# A nanobody against the helical face of ribosomal protein bS20

The starting design is a 122-residue nanobody that sits, mainly through CDR2, against the helices and C-terminal tail of small ribosomal subunit protein bS20 from a Magnetococcales bacterium. All structures and binding effects described here are computed, and none is measured.

Target sequence: MATHQQAKKRIRQTARITERNRAARSTMRSSIKALETAIEAGDKDKIGQTFTTAMANLHKAASKGLIKKETASRKISRLSARVKGLSA

Starting nanobody: QVQLVESGGGLVQPGGSLRLSCAASGFTFDFMTIGWYRQAPGKQRELVARFYFYVYANYADSVKGRFTISGDNAKNTVYLQMNSLKPEDTAVYYCNARPIGYTPDDDGEHYWGQGTQVTVSS

Backbone model:
């Protein structure tokens, strides 16, 4: 059975991990929204830059277990197909 | 140690085609932005094409419709297919690779190849 001190330590560590994971998910979602905004604006250089950032964040999130690998793979595939059609 | 090696340059007639290759050793292109640049004698180096994450490409206006960038991730290689070549395409062509996550304001370029000469003349 965990002691009172060990329970307090677990509560503090869980809070740090939860906030780090929330921040990483927020960064991932923001990078995808930035890509979507660049696509709507038709800004070719911004599309490229935000696309690479979004892809990197999706790969990182999957490798860290923040999202399922299958979920990341589907989103990467859909975003990649959409962006590939914009190449010029 | 990291190296980029360009190949595929040569002498062609106007209207001809060439395919340039840029092979990486010591790293993979999986998480890089890849660019092709060219420099004619007495001129500044200029961007020709940029390839983001093996998927999204954009091109200089002077080459749109004639040049196509592509990649083979399994071979760690990026290609520039150059069709309908013109004398003004004559230049040394350089491959450049920059890590994913560079901001638009980052002017640091991480890796350059030595270049491959393309000459278009009658």
């Amino acid at each position: 059975m965990a002691t009172h001190q060990q329970a307090k330590k677990r509560i503090r560590q869980t809070a740090r991990i939860t906030e780090r994971n929330r921040a990483a998910r927020s960064t991932m979602r923001s990078s995808i929204k930035a890509l979507e905004t660049a696509i709507e604006a038709g800004d070719k250089d911004k599309i490229g830059q935000t696309f690479t950032t979004a892809m990197a964040n999706l790969h990182k999130a999957a490798s860290k277990g923040l999202i399922k690998k299958e979920t990341a793979s589907r989103k990467i595939s859909r975003l990649s197909a959409r962006v590939k059609g914009l190449s010029a | 140690q990291v190296q980029l090696v360009e190949s595929g340059g040569g002498l062609v007639q106007p209207g001809g085609s060439l395919r340039l290759s840029c092979a990486a050793s010591g790293f993979t292109f999986d998480f890089m932005t890849i660019g092709w640049y060219r420099q004619a004698p007495g001129k500044q180096r200029e961007l020709v094409a940029r390839f983001y994450f093996y998927v999204y490409a954009n091109y200089a206006d002077s080459v749109k419709g004639r040049f196509t960038i592509s990649g083979d991730n399994a071979k760690n290689t990026v290609y520039l297919q150059m069709n309908s070549l013109k004398p003004e395409d004559t230049a040394v062509y350089y491959c450049n690779a920059r890590p994913i996550g560079y901001t638009p304001d980052d002017d640091g370029e991480h890796y350059w190849g030595q270049g491959t000469q393309v000459t278009v003349s009658s």

Numbering is sequential along each chain and follows no antibody scheme. The binder's Y56 makes the broadest contact, hydrogen bonding to the backbone of target K44 and lying against K44, I47, G48, V83, L86 and S87. Binder F53 and V55 share the target's F51, binder Y52 covers its G48, and the backbone of binder A57 hydrogen bonds to S87 and A88 in the target's tail. CDR1 and CDR3 add smaller contacts.

Each candidate is made from the best design so far, the parent sequence, and compared with it. Substitutions are always in the binder.

## Candidate 1: Y52V/F53H/Y56F

With Y52V/F53H/Y56F, predicted affinity is far lower. Y56F removes a hydroxyl from the residue that bonds to target K44, Y52V shrinks the cover over target G48, and F53H puts a polar ring where phenylalanine met target F51 and M55. No reliable pose emerges to separate these effects.

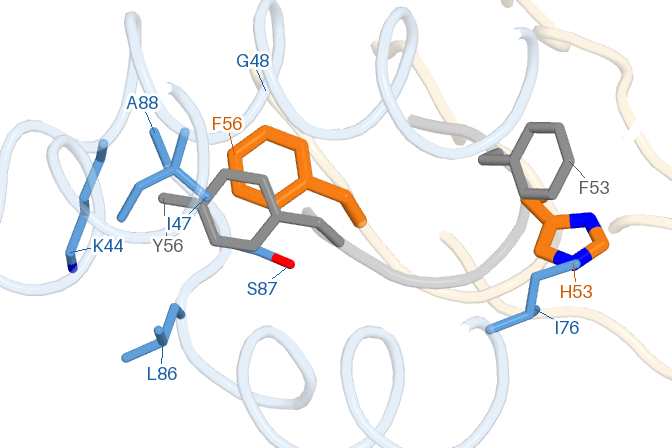
Y56F and F53H near target K44, I47, G48 and L86, with old side chains gray, new ones orange and target residues blue. Dashes in these pictures mark polar contacts in a single prediction; only those that persist from model to model count as bonds in the text.

## Candidate 2: Y52F/Y56E/Y59N/P104D

Y52F/Y56E/Y59N/P104D makes the modelled interaction much weaker and leaves the binder's placement uncertain. One plausible cause is the glutamate, which replaces a ring lying among target I47, V83 and L86. Such nonpolar side chains cannot compensate a charge for the water it sheds.

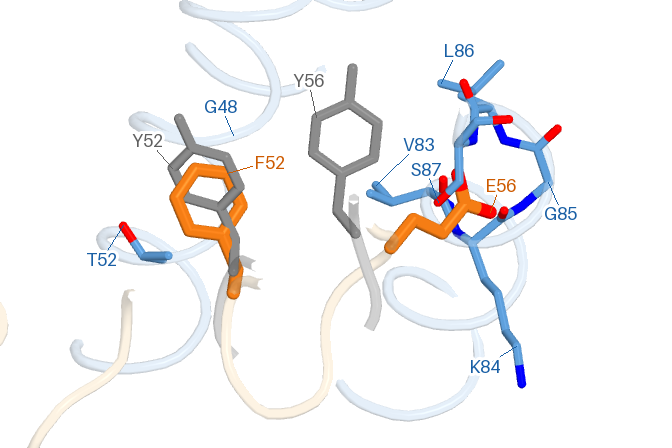
Y56E and Y52F laid onto the parent's pose, with target G48, T52, V83 and L86.

## Candidate 3: T33I/F53L/I100T/Y102F

Predicted affinity is far higher with T33I/F53L/I100T/Y102F, which becomes the parent sequence. Binder L53 keeps target F51 and M55 and exchanges H59 for T52, so a branched aliphatic side chain may fit this patch better than a flat ring. Binder position 33 still only grazes target T52, position 100 still rests on it, and position 102 has no lasting contact before or after. Only position 53 changes partners, but the gain belongs to the set.

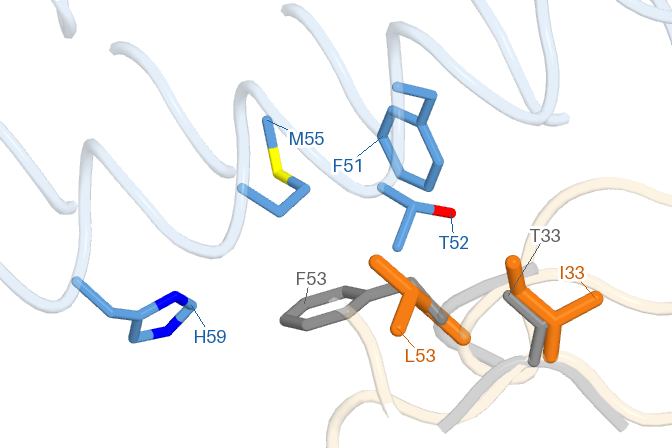
F53L and T33I beside target F51, T52, M55 and H59.

## Candidate 4: D30S/N58L/H110D

The modelled interaction gets stronger with D30S/N58L/H110D, and all three are carried forward. Binder N58 had a hydrogen bond to target D45, whereas leucine leans on target K44, presumably along the hydrocarbon part of the lysine. An exposed hydrogen bond competes with water and may be cheap to lose. Binder positions 30 and 110 stay out of steady contact, though they could contribute indirectly.

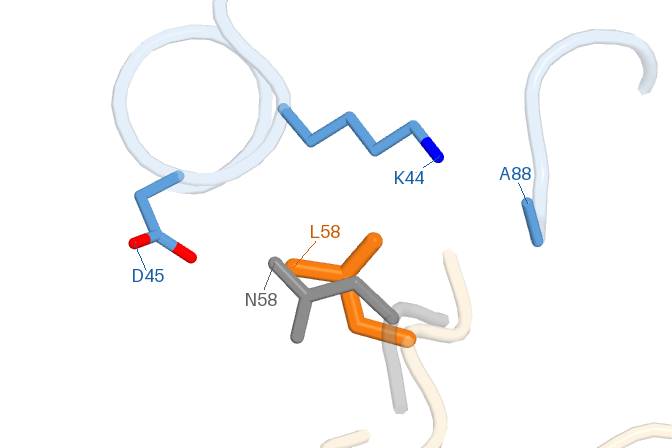
N58L with target K44, D45 and A88.

## Candidate 5: F31G/L53M/A57D

F31G/L53M/A57D lowers predicted affinity sharply, with no dependable pose. Glycine removes the ring that touched target H59, and methionine makes the side chain facing target F51 more flexible. Binder A57 holds the target's tail through its backbone, and an aspartate so near the terminal carboxylate might be repelled.

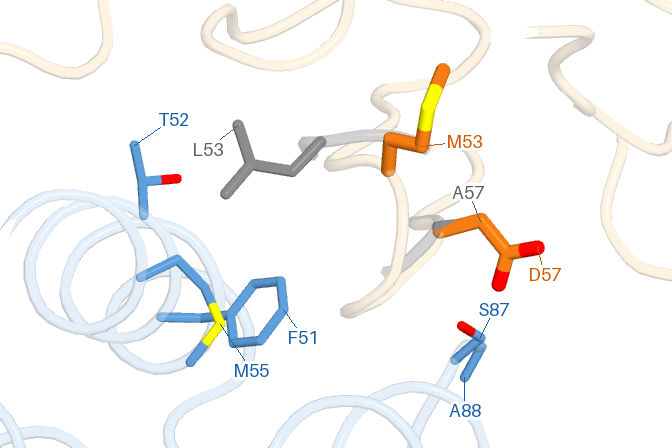
L53M and A57D superposed on the parent's pose, with target F51, M55, S87 and A88.

## Candidate 6: Y52H/L53F/L58V

For Y52H/L53F/L58V, the modelled interaction is much weaker. Yet hydrogen bonds appear, from binder H52 to target T52 and the G48 backbone, and from the binder's V55 backbone to target S87. Meanwhile binder position 53 loses target F51, which binder Y56 picks up, and the shorter V58 only brushes target K44 and D45. The new polar contacts apparently fail to make up for poorer nonpolar packing.

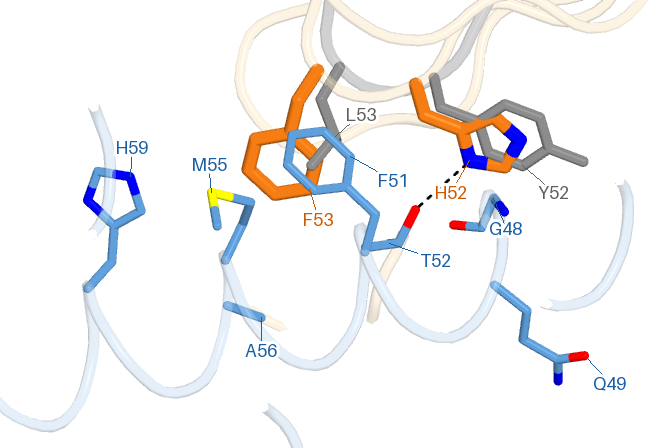
Y52H and L53F against target G48, F51, T52 and M55.

## Candidate 7: Y56G/F102L/T103L

Predicted affinity falls a long way with Y56G/F102L/T103L, and the complex is poorly defined. Glycine deletes the binder's most widely connected side chain, a likely source of the loss. Binder F102, which in the current parent sequence rests on target A56 and K60, also loses its ring.

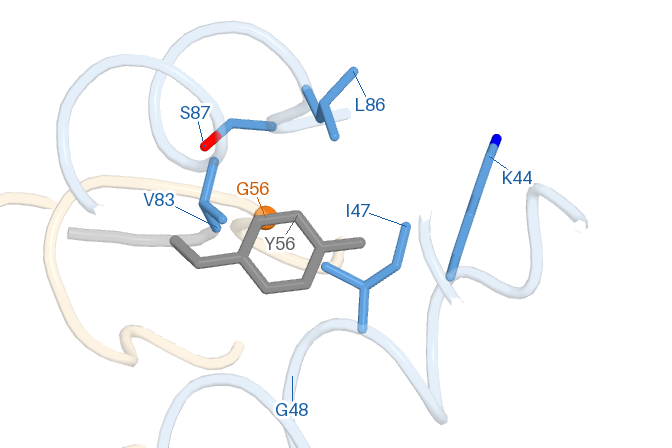
Y56G placed on the parent's pose, among target K44, I47, V83 and L86.

## Candidate 8: Y52N/V55Y/F102W

Y52N/V55Y/F102W greatly weakens the modelled interaction. Tyrosine may be too large for the valine's place among target F51, S80 and K84, and asparagine offers target G48 less surface than a ring. Without a trustworthy pose these remain guesses, and the tryptophan's part is unknown.

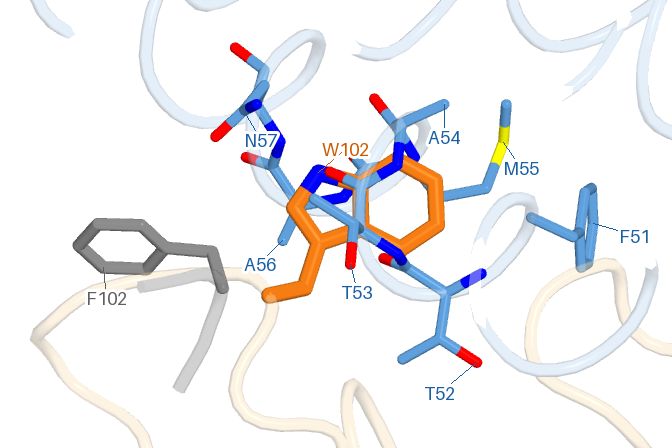
F102W overlaid on the parent's pose, beside target residues F51 through N57.

## Candidate 9: F31I/Y52P/Y56N/F102V

The combination F31I/Y52P/Y56N/F102V has far lower predicted affinity and no settled binding mode. Four aromatic side chains that touched the target go at once. Proline also restricts the backbone and could distort CDR2.

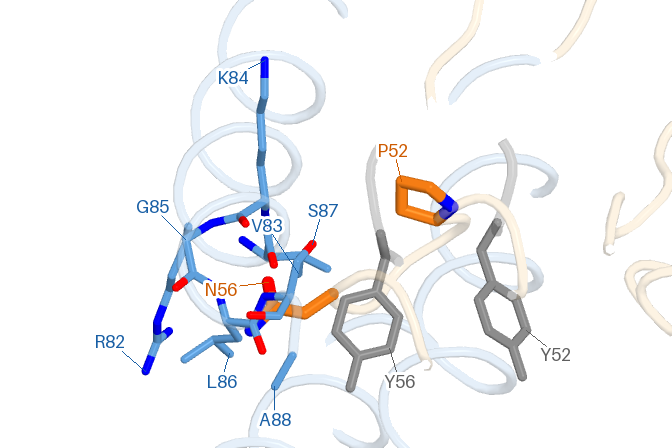
Y56N and Y52P laid onto the parent's pose, with target residues R82 through A88.

## Candidate 10: Y52W/L53F/A57M/L58F

With Y52W/L53F/A57M/L58F, the modelled interaction gets much weaker. Each substitution enlarges a CDR2 residue already in contact with the target. Crowding is a reasonable inference, although the predicted geometry is too uncertain to confirm it.

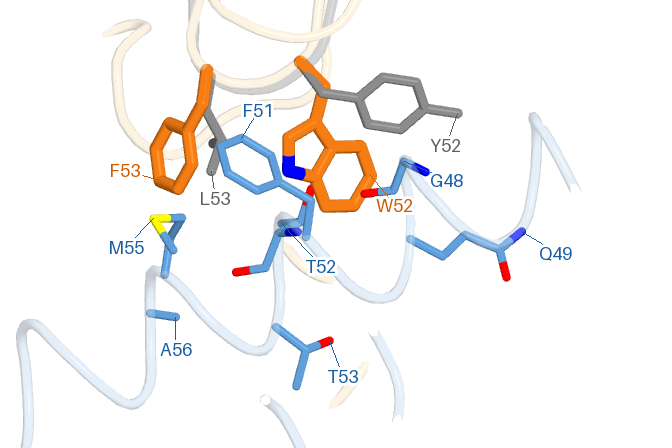
Y52W and L53F superposed on the parent's pose, near target G48, F51, T52 and M55.

## Candidate 11: I33L/Y56E/Y59K/F102K

I33L/Y56E/Y59K/F102K leaves predicted affinity far lower and the pose unresolved. Three contacting rings become charged side chains. Glutamate again seems ill suited to the patch around target I47 and L86, and a lysine at binder position 102 could be repelled by target K60.

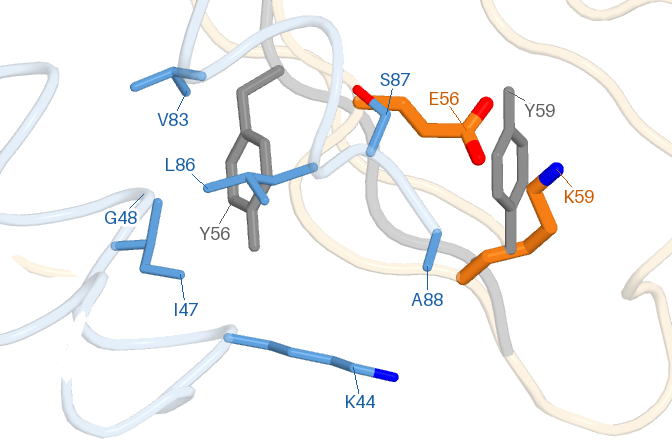
Y56E and Y59K placed on the parent's pose, with target K44, I47, L86 and A88.

## Candidate 12: F31I/I33Y/F102M

Predicted affinity is essentially unchanged by F31I/I33Y/F102M, so the parent sequence stays. The substituted positions lose their contacts with target H59, A56 and K60 and a glancing one with T52, while binder M32 comes to rest on target T52. Either that compensates, or these contacts outside CDR2 contribute little.

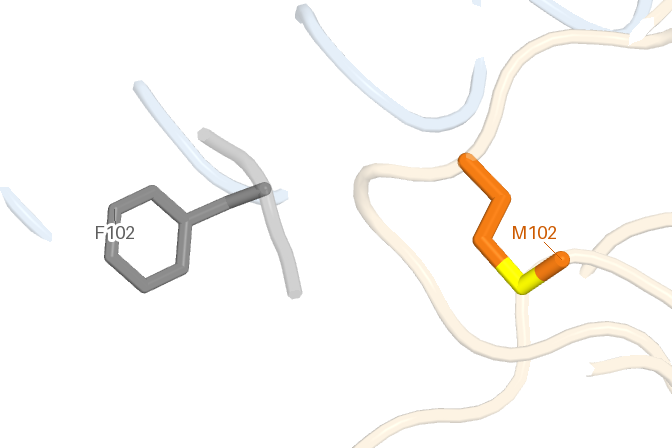
F102M with the old binder laid onto the new pose and no target residue near enough to draw.

## Candidate 13: F29L/Y54M/G101Q

F29L/Y54M/G101Q strengthens the modelled interaction and becomes the parent sequence. Binder Q101 lightly touches target T53, A56, N57 and K60, where glycine had no stable contact, and positions 29 and 54 still have none. Binder F31 lets go of target H59, and binder F102 now lies on target M55, A56 and H59. The gain may come from the loops settling differently, but no single substitution can be credited.

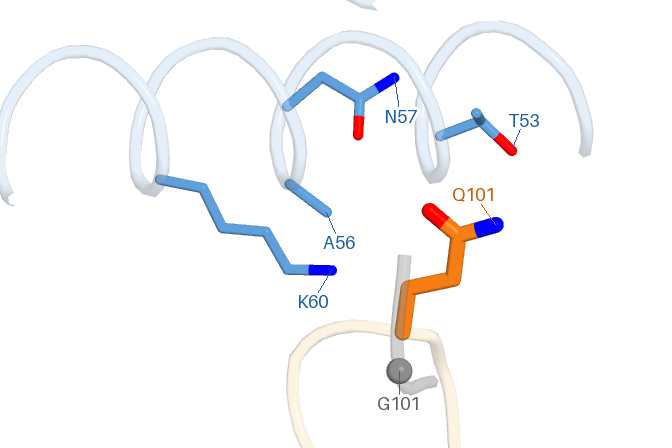
G101Q beside target T53, A56, N57 and K60.

## Candidate 14: Y52W/L53I/V55A/F102Y

Y52W/L53I/V55A/F102Y gives much lower predicted affinity, with no convincing pose. Each residue stays aromatic or aliphatic, but both side chains that met target F51 change shape, and the ring over target G48 grows. Keeping the chemical class seems insufficient here.

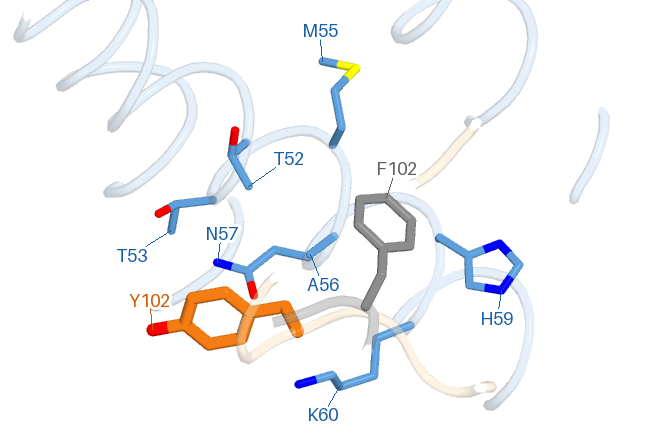
F102Y with target M55, A56, H59 and K60.

## Candidate 15: L53V/V55F/L58M/Y59N

The modelled interaction is far weaker for L53V/V55F/L58M/Y59N. Binder V53 keeps target F51 but loses T52 and M55, and binder N59 scarcely reaches target A88. There are gains too: binder F55 adds target V83, binder Y52 adds target Q49, and target D45 receives a salt bridge from binder R50, a hydrogen bond from Y52 and packing from M58. The lost nonpolar contacts may matter more than all of these.

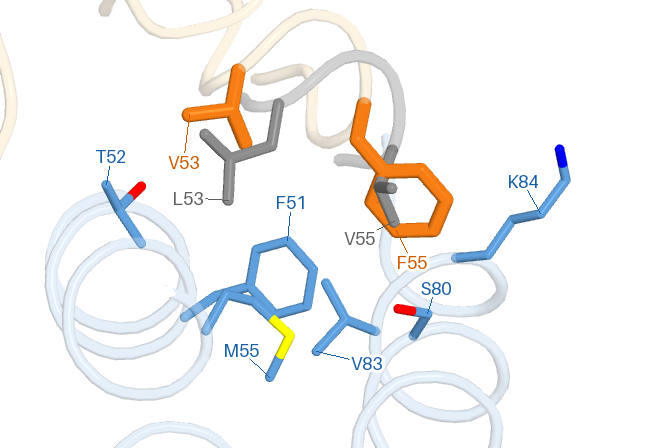
V55F and L53V against target F51, M55, V83 and K84.

## Candidate 16: I34V/L53F/F102Y/D105G

Predicted affinity is lower with I34V/L53F/F102Y/D105G. Binder F53 keeps the leucine's partners and Y56 gains target F51, but binder Y102 comes away from target M55, A56 and H59. Positions 34 and 105 of the binder have no steady contact in either form. Since candidate 12 lost contact at position 102 without penalty, that loss is at best a partial explanation.

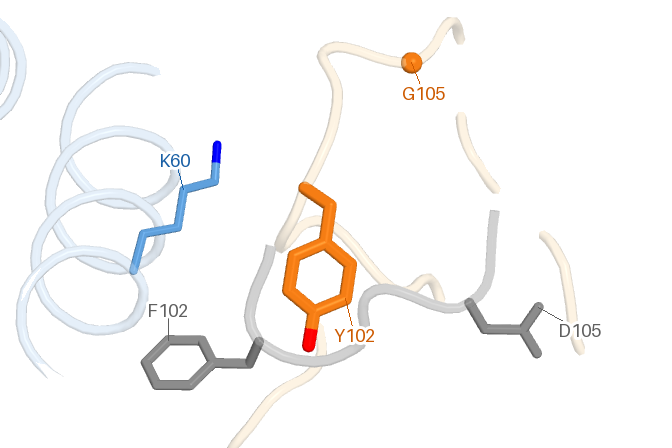
F102Y and D105G with target K60, the old binder laid onto the new pose.

## Candidate 17: L53G/Y56S/Y59I

L53G/Y56S/Y59I weakens the modelled interaction severely, and the binder cannot be placed reliably. Glycine and serine probably leave two nonpolar areas of the target uncovered, one at F51 and M55 and the other at I47, V83 and L86.

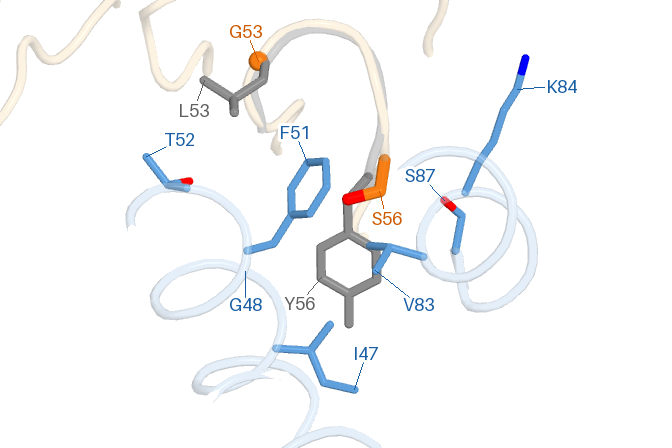
Y56S and L53G overlaid on the parent's pose, with target I47, F51, T52 and V83.

## Candidate 18: Y52S/V55I/T100I

With Y52S/V55I/T100I, predicted affinity is much lower. Binder S52 leaves target G48 and only skims F51 and T52, while binder I55 adds target V83 and a backbone hydrogen bond to S87. Binder position 100 shifts from target T52 to A56, I33 closes onto T52, and binder F102 loses target M55 and H59. Uncovering G48 and rearranging the CDR3 contacts could both be costly.

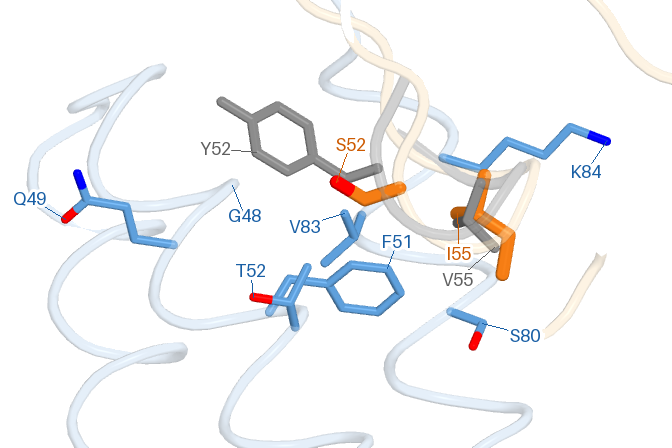
V55I and Y52S near target G48, F51, T52 and V83.

## Candidate 19: L53S/V55G/Y56V/A57S

The modelled interaction gets far weaker with L53S/V55G/Y56V/A57S, and no clear pose remains. Three of CDR2's main packing side chains shrink together, which likely leaves too little to cover target I47, F51 and V83.

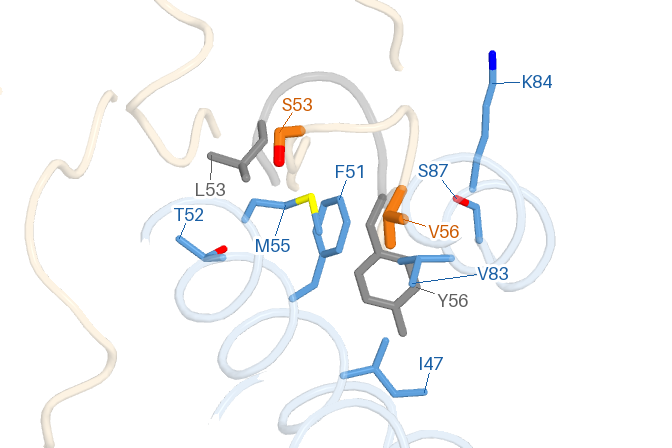
Y56V and L53S laid onto the parent's pose, with target I47, F51, M55 and V83.

## The final design and what the target favors

The best design is candidate 13, which combines T33I/F53L/I100T/Y102F, D30S/N58L/H110D and F29L/Y54M/G101Q. Its predicted affinity is far higher than that of the start, and its interface is modelled with confidence.

Final nanobody: QVQLVESGGGLVQPGGSLRLSCAASGFTLSFMIIGWYRQAPGKQRELVARFYLMVYALYADSVKGRFTISGDNAKNTVYLQMNSLKPEDTAVYYCNARPTQFTPDDDGEDYWGQGTQVTVSS

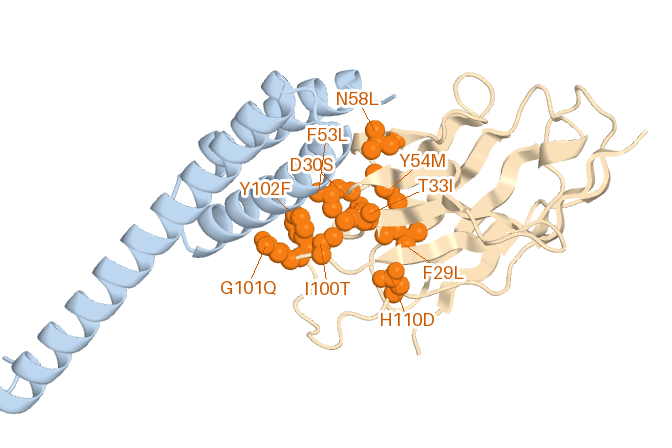
The whole final complex, with the target pale blue, the binder pale orange and side chains that differ from the start as orange spheres.

The predictions favor a CDR2 that fits closely over the target's nonpolar helical surface. Because substitutions always come in groups, the preference at each position is an inference. The core is binder Y56, whose ring lies on target I47, V83 and L86 and which hydrogen bonds to the K44 backbone. Binder Y52 supplies a flat ring over target G48, where the lack of a side chain allows close approach. Target F51 is best served by binder L53 and V55, aliphatic residues of moderate size. At the target's tail, the favored binder residues are a small A57, bonding through its backbone, and Y59 against target A88.

Around this core, the best model has binder L58 on target K44, T100 on target T52, and F102 on target M55, A56 and H59. The binder's rings at 31 and 102 look more dispensable than those of CDR2.

The predictions disfavor sets that replace binder Y52, V55, Y56, A57 or Y59, or move away from L53, whether by adding charge, adding bulk or trimming the side chain. Extra hydrogen bonds or a salt bridge do not restore predicted affinity in the candidates that give up part of this packing.